# Side-chain variants of a minibinder against a Pyrobaculum chaperone

The binding site on the nitrate reductase molybdenum cofactor assembly chaperone from Pyrobaculum poses a problem of mixed chemistry. Its helices place nonpolar side chains beside charged ones, and a short strand exposes backbone groups. A partner, here a 66-residue minibinder, must cover the nonpolar surface while compensating any polar group it removes from water.

Target sequence: MGQSMRVNVLRVLYVISARLFDNPKEVYSKREEVLKLAEALGLSELRDFFQEADGGSIEAHRVEMFELAPRCPPYGGYYALGEDSRERGLYMHQILTYYKALGFTMDVRRELPDYLPVMLEFLAATSEAEGASAQVRRDFYRRFIKPWFPKFKKCVEESKSPYRHIVNLLQRLFDEEFEAGE

Starting binder: RRGIFDVDDDDEDEVTDRAVSFFSYLLTGDDTPLPSDLLRRLIMRRRFKIDGDEDDEELDELVRRR

The two are predicted to dock like this:
């Protein structure tokens, strides 16, 4: 019934979220249109984010939170596996296998495969998956995001960062897409 | 709290059109709707090589128009 709307809304929201964590100026340059979309969908999280997150200082805040000696590292292996480098290697290798299964070879010289924006871009790009590919996509969430995302969410919330609104949005998207019907 | 996809059937087309136009605008600076295959390539081109190893000149030009 609403499958076309669902797919289009999911991928745009996953990409907006990914860009806000990775390079917020790509979103801020189009802030008015993001807010129009948020209003059309009744989404308070994007509105609340832009109300709290000053465009002039958001990049410095992002770096402090997520990049340079980060307060809340945006990497799944950090939260799921701790310091065991062998387990992290296996985790990241399995993620790469899932990317490859749906036709994507990642350039790991530029970023690690468990980087949250990369995982969100994968979900966005595979939002039209059907059949076996949809099962791979759902299993990707269950295995490589679900086990650790609550810990990342808690870290961002305890920091009182404006990004807590984006994490809340992502949790809603995950719940709607992968937990509905339970 | 209202679900993200909790919209009347009559409003679904309008929401879909808005999402599609914005997504094209976000990726290219132009709100002309793009085919799903091209959108997928544009999303992933930042950190991925897509199977098929095709020339990405068209993708670069779409992004560079801005």
């Amino acid at each position: 019934m609403g499958q076309s709307m669902r797919v289009n809304v999911l991928r745009v929201l996953y990409v907006i979220s990914a860009r806000l964590f990775d390079n917020p100026k790509e979103v801020y340059s189009k802030r008015e249109e993001v807010l129009k979309l948020a209003e059309a969908l009744g989404l308070s999280e994007l509105r609340d984010f832009f109300q709290e997150a000053d465009g002039g200082s958001i990049e410095a805040h992002r770096v402090e939170m997520f990049e340079l000696a980060p307060r809340c590292p945006p990497y799944g292996g950090y939260y799921a596996l701790g310091e065991d480098s062998r387990e992290r290697g296996l985790y990241m290798h399995q993620i790469l296998t899932y990317y490859k299964a749906l036709g994507f070879t990642m350039d790991v010289r530029r970023e690690l495969p468990d980087y949250l924006p990369v995982m969100l871009e994968f979900l966005a790009a595979t939002s039209e998956a059907e059949g076996a590919s949809a099962q791979v996509r759902r299993d990707f969430y269950r295995r490589f995001i679900k086990p650790w995302f609550p810990k990342f969410k808690k870290c961002v919330e305890e920091s009182k960062s404006p990004y807590r609104h984006i994490v809340n949005l992502l949790q809603r998207l995950f719940d709607e897409e992968f937990e509905a019907g339970e | 709290r209202r679900g993200i996809f909790d919209v009347d059937d009559d409003d679904e087309d309008e929401v879909t059109d808005r999402a599609v136009s914005f997504f094209s605008y976000l990726l290219t600076g132009d709100d002309t709707p793009l085919p799903s295959d091209l959108l997928r390539r544009l999303i992933m081109r930042r950190r991925f090589k897509i199977d098929g190893d095709e020339d990405d000149e068209e993708l670069d030009e779409l992004v560079r128009r801005r």

All structures and binding outcomes here are computer predictions, not measurements. Each step makes one swap in the baseline, the best binder so far.

## 1. p.Phe23Leu

Phe23, in the binder's first helix, rests against target Arg11, Val12 and Val15. The verdict on p.Phe23Leu is a large predicted gain in binding, and the variant becomes the baseline.

Leucine keeps the same neighbours, while binder Ala19 now reaches target Val12 and binder Ser36 gains a backbone hydrogen bond to target Arg11. A smaller, still nonpolar side chain probably lets the binder settle closer than the rigid ring allows.

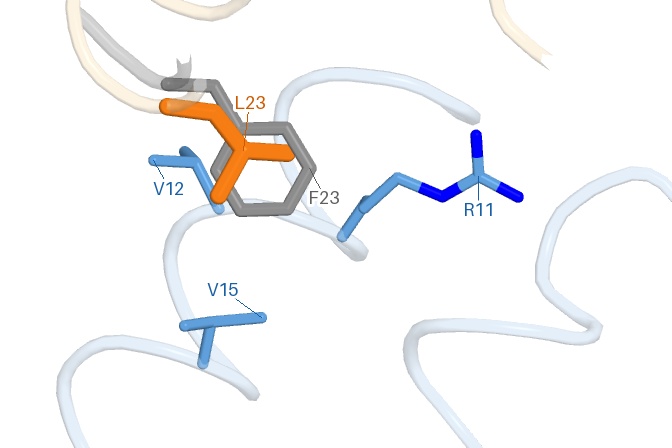
The p.Phe23Leu swap, with the old side chain gray, the new one orange, and target Arg11, Val12 and Val15 blue. These views use one predicted model apiece and draw its polar contacts as dashes; the description keeps to bonds found in a majority of the models.

## 2. p.Phe22Asn

The adjacent binder residue, Phe22, spans target Val12, Ile16, Lys30, Glu33 and Val34. The outcome of p.Phe22Asn is no real change in predicted binding, so the baseline stands.

Asparagine touches only Glu33 and Val34 of that set but hydrogen-bonds to their backbone, and binder Arg18 gains a salt bridge to target Glu33. These polar interactions may offset the lost packing.

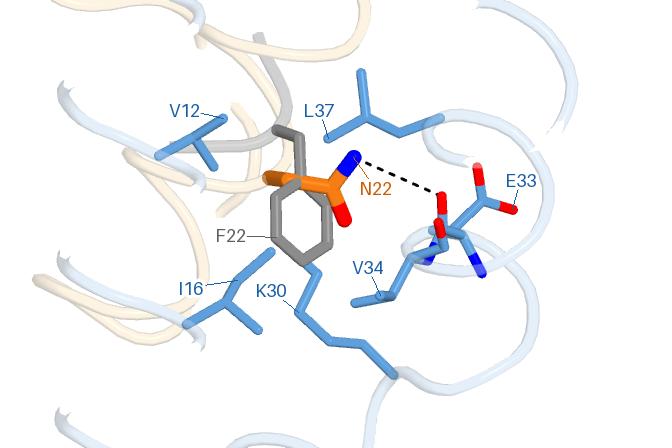
The p.Phe22Asn swap among target Val12, Ile16, Glu33 and Val34.

## 3. p.Leu26Tyr

Further along the first helix, binder Leu26 touches target Lys30. Next to the baseline, the p.Leu26Tyr variant is predicted to bind about equally well, and it is set aside.

Tyrosine extends to target Val15, Arg19, Glu26 and Val27 and hydrogen-bonds to that glutamate. However, binder Val15, Ala19 and Phe22 each lose some packing, suggesting that the larger ring is accommodated at its neighbours' expense.

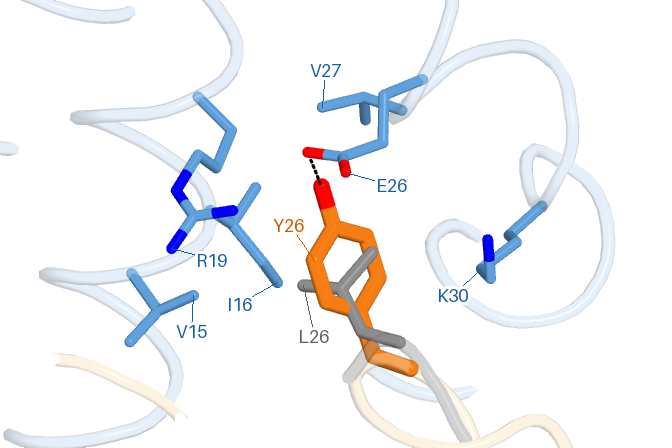
The p.Leu26Tyr swap beside target Val15, Arg19, Glu26, Val27 and Lys30.

## 4. p.Leu39Pro

Leu39, in the binder's second helix, only grazes target Arg11. Relative to the baseline, p.Leu39Pro leaves the modelled association essentially unaltered, and leucine stays.

Proline is just as peripheral, although binder Ser36 loses its hydrogen bonds to target Arg11. Proline lacks the amide hydrogen that helices use, so it may disturb the local backbone, here without evident cost.

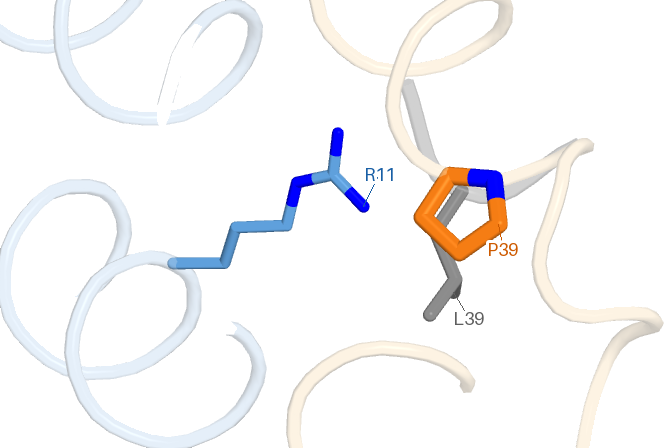
The p.Leu39Pro swap near target Arg11.

## 5. p.Met44Ala

Also in the second helix, binder Met44 lies against target Phe104, Glu121, Phe122 and Ala125. For p.Met44Ala, the verdict is a gain in predicted binding, and the swap joins Leu23 in the baseline.

Alanine retains only target Phe104, and small contact changes elsewhere do not clearly explain the gain. One possibility is that methionine crowds this part of the interface.

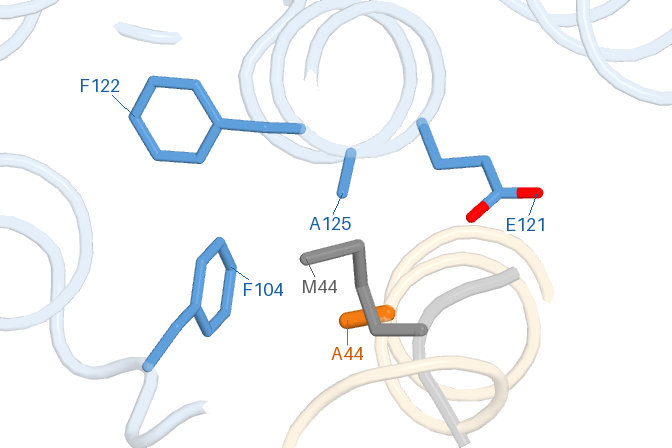
The p.Met44Ala swap facing target Phe104, Glu121, Phe122 and Ala125.

## 6. p.Phe22Thr

In the new baseline, binder Phe22 still covers target Val12, Ile16, Lys30, Glu33 and Val34. The computed outcome of p.Phe22Thr is no real change in binding, and the swap is not kept.

Threonine meets target Val12, Val34 and Leu37, while binder Thr16, Ala19 and Tyr25 pick up contacts. Packing appears to redistribute along the helix.

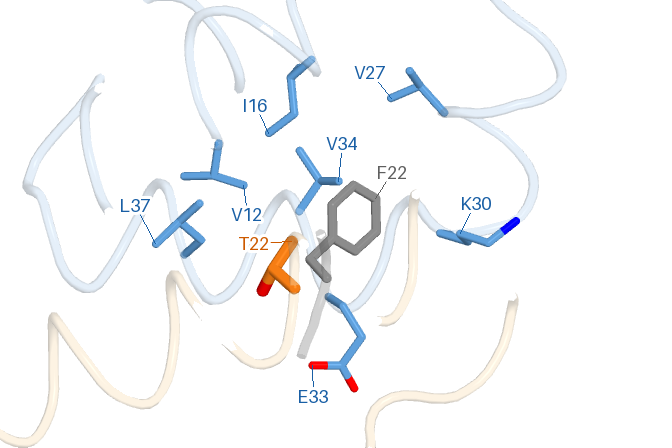
The p.Phe22Thr swap among target Val12, Val34 and Leu37.

## 7. p.Arg2Lys

Arg2, in the binder's opening loop, makes a backbone hydrogen bond to target Arg172. Beside the baseline, the p.Arg2Lys variant is expected to bind about as well, so arginine remains.

Lysine preserves both the bond and the positive charge. A main-chain interaction plausibly depends little on which basic side chain is attached.

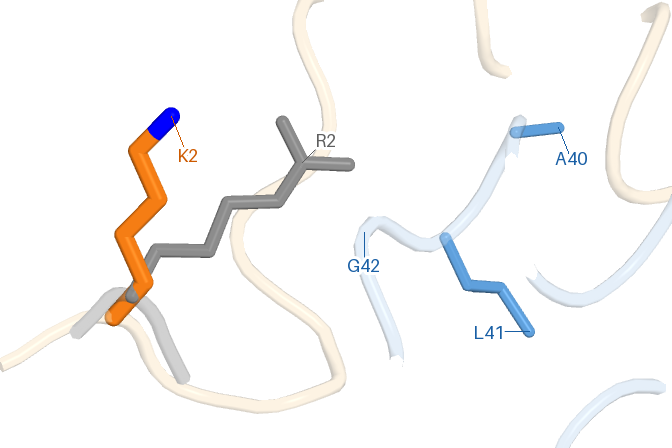
The p.Arg2Lys swap with target Ala40, Leu41 and Gly42.

## 8. p.Leu26Val

Binder Leu26 now touches target Glu26 and Val27, and its backbone hydrogen-bonds to target Arg19. Relative to the baseline, p.Leu26Val makes no appreciable difference to the predicted association and is not adopted.

Valine keeps the hydrogen bond and leans on that arginine instead. Together with the tyrosine result, this suggests a position with loose requirements for size.

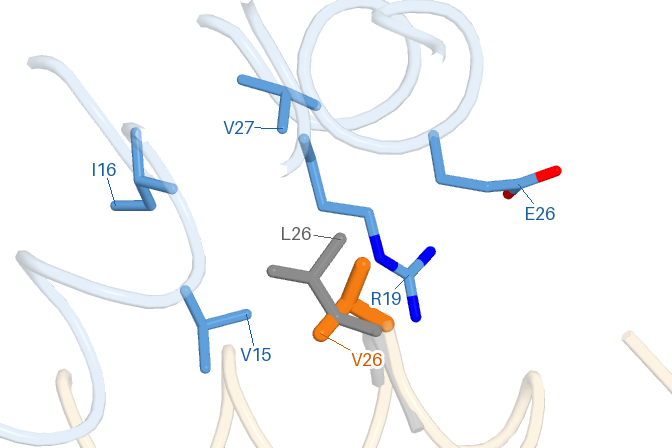
The p.Leu26Val swap beside target Arg19, Glu26 and Val27.

## 9. p.Ile4Tyr

In the opening loop, binder Ile4 nestles among target Leu43, Arg172, Leu173 and Glu176, with a backbone hydrogen bond to the last. The verdict on p.Ile4Tyr is a loss of predicted binding, so isoleucine stays.

Tyrosine still touches target Arg172 and Glu176 but gives up both leucines and the hydrogen bond. Binder Arg1 and Arg2 also disengage from target Arg172, although binder Phe5 finds new nonpolar partners. The long, polar-tipped ring probably fits this aliphatic patch poorly and displaces the loop.

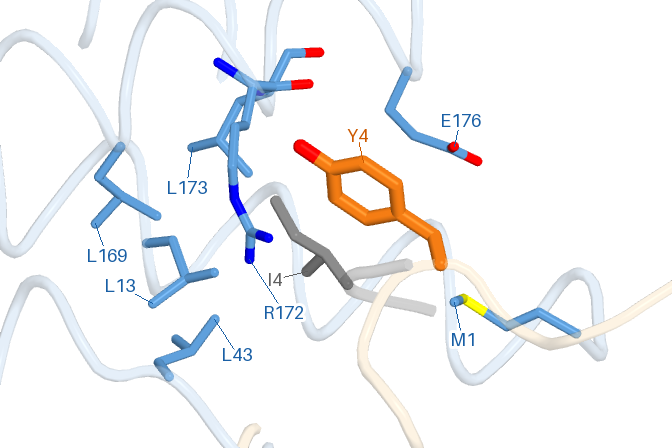
The p.Ile4Tyr swap among target Leu43, Arg172, Leu173 and Glu176.

## 10. p.Phe22Leu

This step again replaces binder Phe22, whose ring stretches from target Val12 and Ile16 to Lys30, Glu33 and Val34. The outcome of p.Phe22Leu is essentially unchanged binding in the prediction, and the baseline holds.

Leucine trades target Ile16 for Leu37 and keeps the other partners. Since asparagine and threonine are also tolerated, the aromatic ring seems dispensable despite its broad contact.

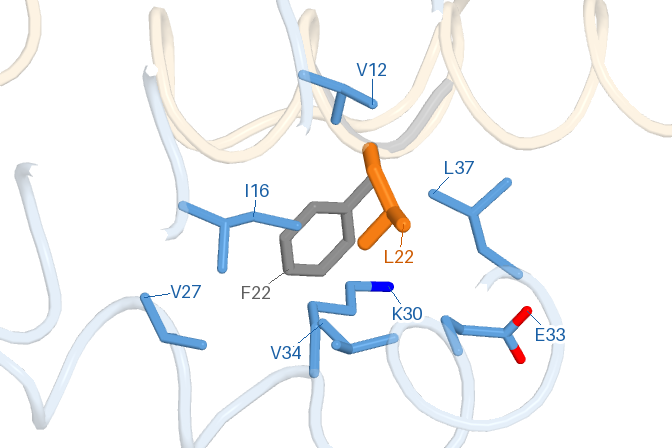
The p.Phe22Leu swap among target Val12, Ile16, Val34 and Leu37.

## 11. p.Ser36Asp

In the second helix, binder Ser36 hydrogen-bonds to target Arg11 through both backbone and side chain. Next to the baseline, the p.Ser36Asp variant is modelled as binding about equally well, and serine is retained.

Aspartate replaces those bonds with a salt bridge to the same arginine. The exchange may be roughly even because a charged group costs more to remove from water.

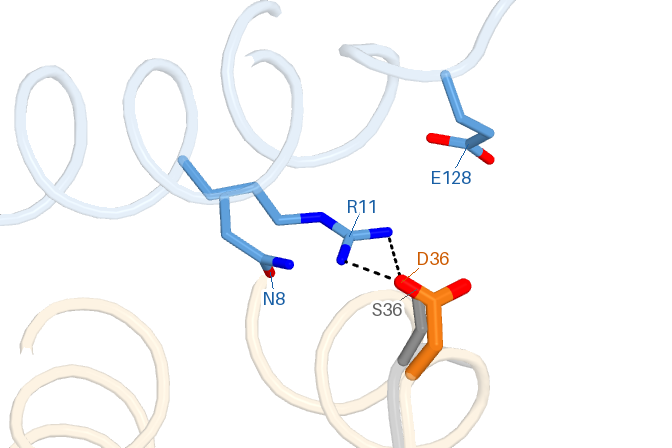
The p.Ser36Asp swap near target Asn8, Arg11 and Glu128.

## 12. p.Asp51Tyr

Just beyond the binder's strand, Asp51 forms a salt bridge with target Lys100 and lies against target Gly103, hydrogen-bonded backbone to backbone. Relative to the baseline, p.Asp51Tyr leaves the computed association much the same and is not carried forward.

Tyrosine keeps only the backbone bond, suggesting that the salt bridge contributes little overall.

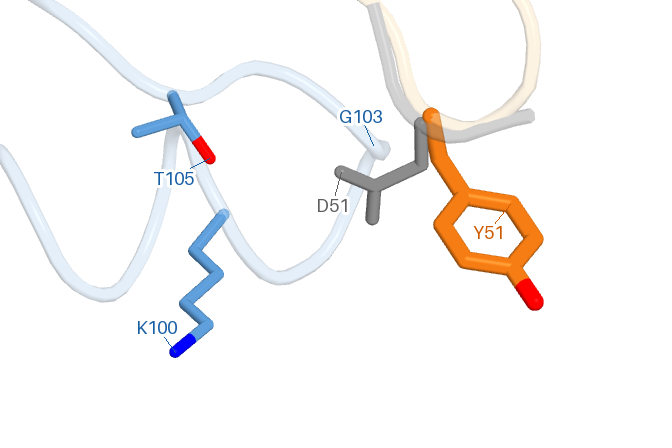
The p.Asp51Tyr swap beside target Lys100, Gly103 and Thr105.

## 13. p.Ala19Asp

Binder Ala19 points its methyl group from the first helix toward target Asn8 and Val12. For p.Ala19Asp, the verdict is a large loss of predicted binding, and alanine stays.

The variant cannot be placed reliably on the target, so its contacts are unknown. A likely cause is that aspartate forces a larger, charged group into a tight, partly nonpolar space.

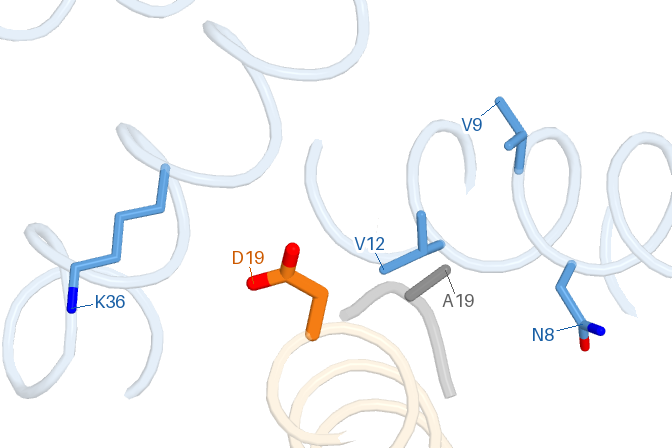
The p.Ala19Asp variant laid onto the baseline pose, with target Asn8, Val9, Val12 and Lys36.

## 14. p.Tyr25Glu

Late in the first helix, binder Tyr25 touches target Glu26 and Lys30 and hydrogen-bonds to the glutamate's backbone. The predicted outcome of p.Tyr25Glu is no real change in binding, leaving the baseline in place.

The new side chain touches only target Lys30. Their opposite charges may offer some compensation, although no salt bridge appears.

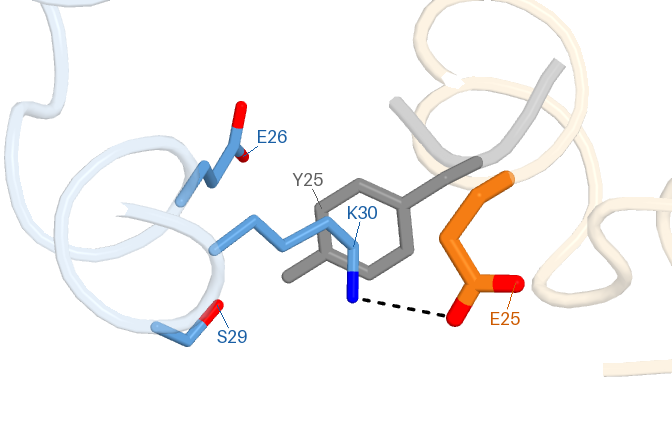
The p.Tyr25Glu swap near target Glu26, Ser29 and Lys30.

## 15. p.Lys49Gln

Lys49, in the binder's strand, pairs its backbone with that of target Thr105. Compared with the baseline, the p.Lys49Gln variant is expected to bind similarly, and lysine is kept.

Glutamine makes the same hydrogen bond, presumably because strand pairing here does not need the side chain's charge.

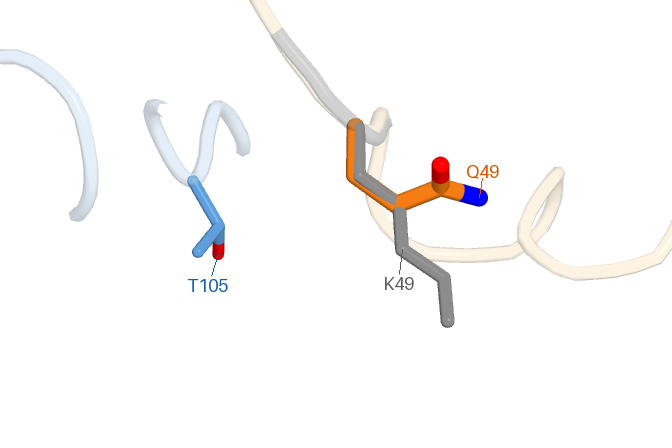
The p.Lys49Gln swap opposite target Thr105.

## The best-ranked design

The best design combines p.Phe23Leu and p.Met44Ala. Its interface is modelled with confidence, and its predicted binding is far better than that of the start.

Final binder: RRGIFDVDDDDEDEVTDRAVSFLSYLLTGDDTPLPSDLLRRLIARRRFKIDGDEDDEELDELVRRR

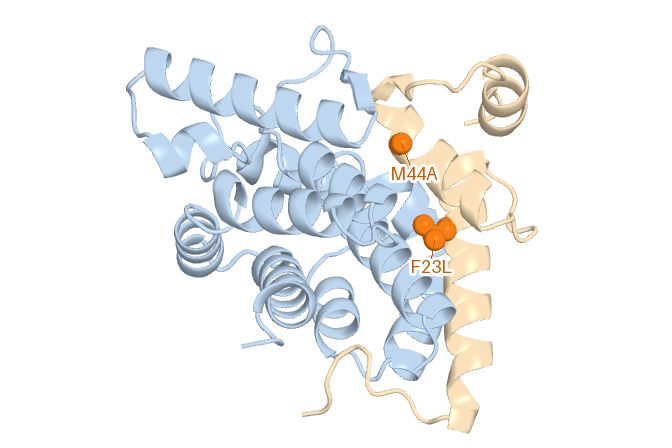
The final complex, with the target pale blue, the binder pale orange, and the p.Phe23Leu and p.Met44Ala side chains as orange spheres.

## What this target wants from a binder

The predictions favor compact nonpolar side chains at the sensitive binder positions: alanine at 19 against target Asn8 and Val12, leucine at 23 against target Arg11, Val12 and Val15, and alanine at 44 beside target Phe104. In the loop, they favor isoleucine at 4 against target Leu43 and Leu173.

The modelled interface also includes salt bridges from binder Arg46 and Arg47 to target Asp22 and Glu121, and binder Phe48 among target Tyr99, Phe104 and Phe122, although no swap tests these residues. Binder positions 2, 49 and 51 keep their backbone bonds when swapped, and positions 22, 25, 26, 36 and 39 tolerate the alternatives tried without benefiting.

Above all, the predictions argue against aspartate at binder position 19, and they also disfavor the bulkier phenylalanine at 23, methionine at 44 and tyrosine at 4. On this surface, a side chain's fit appears to matter more than how much of the target it touches.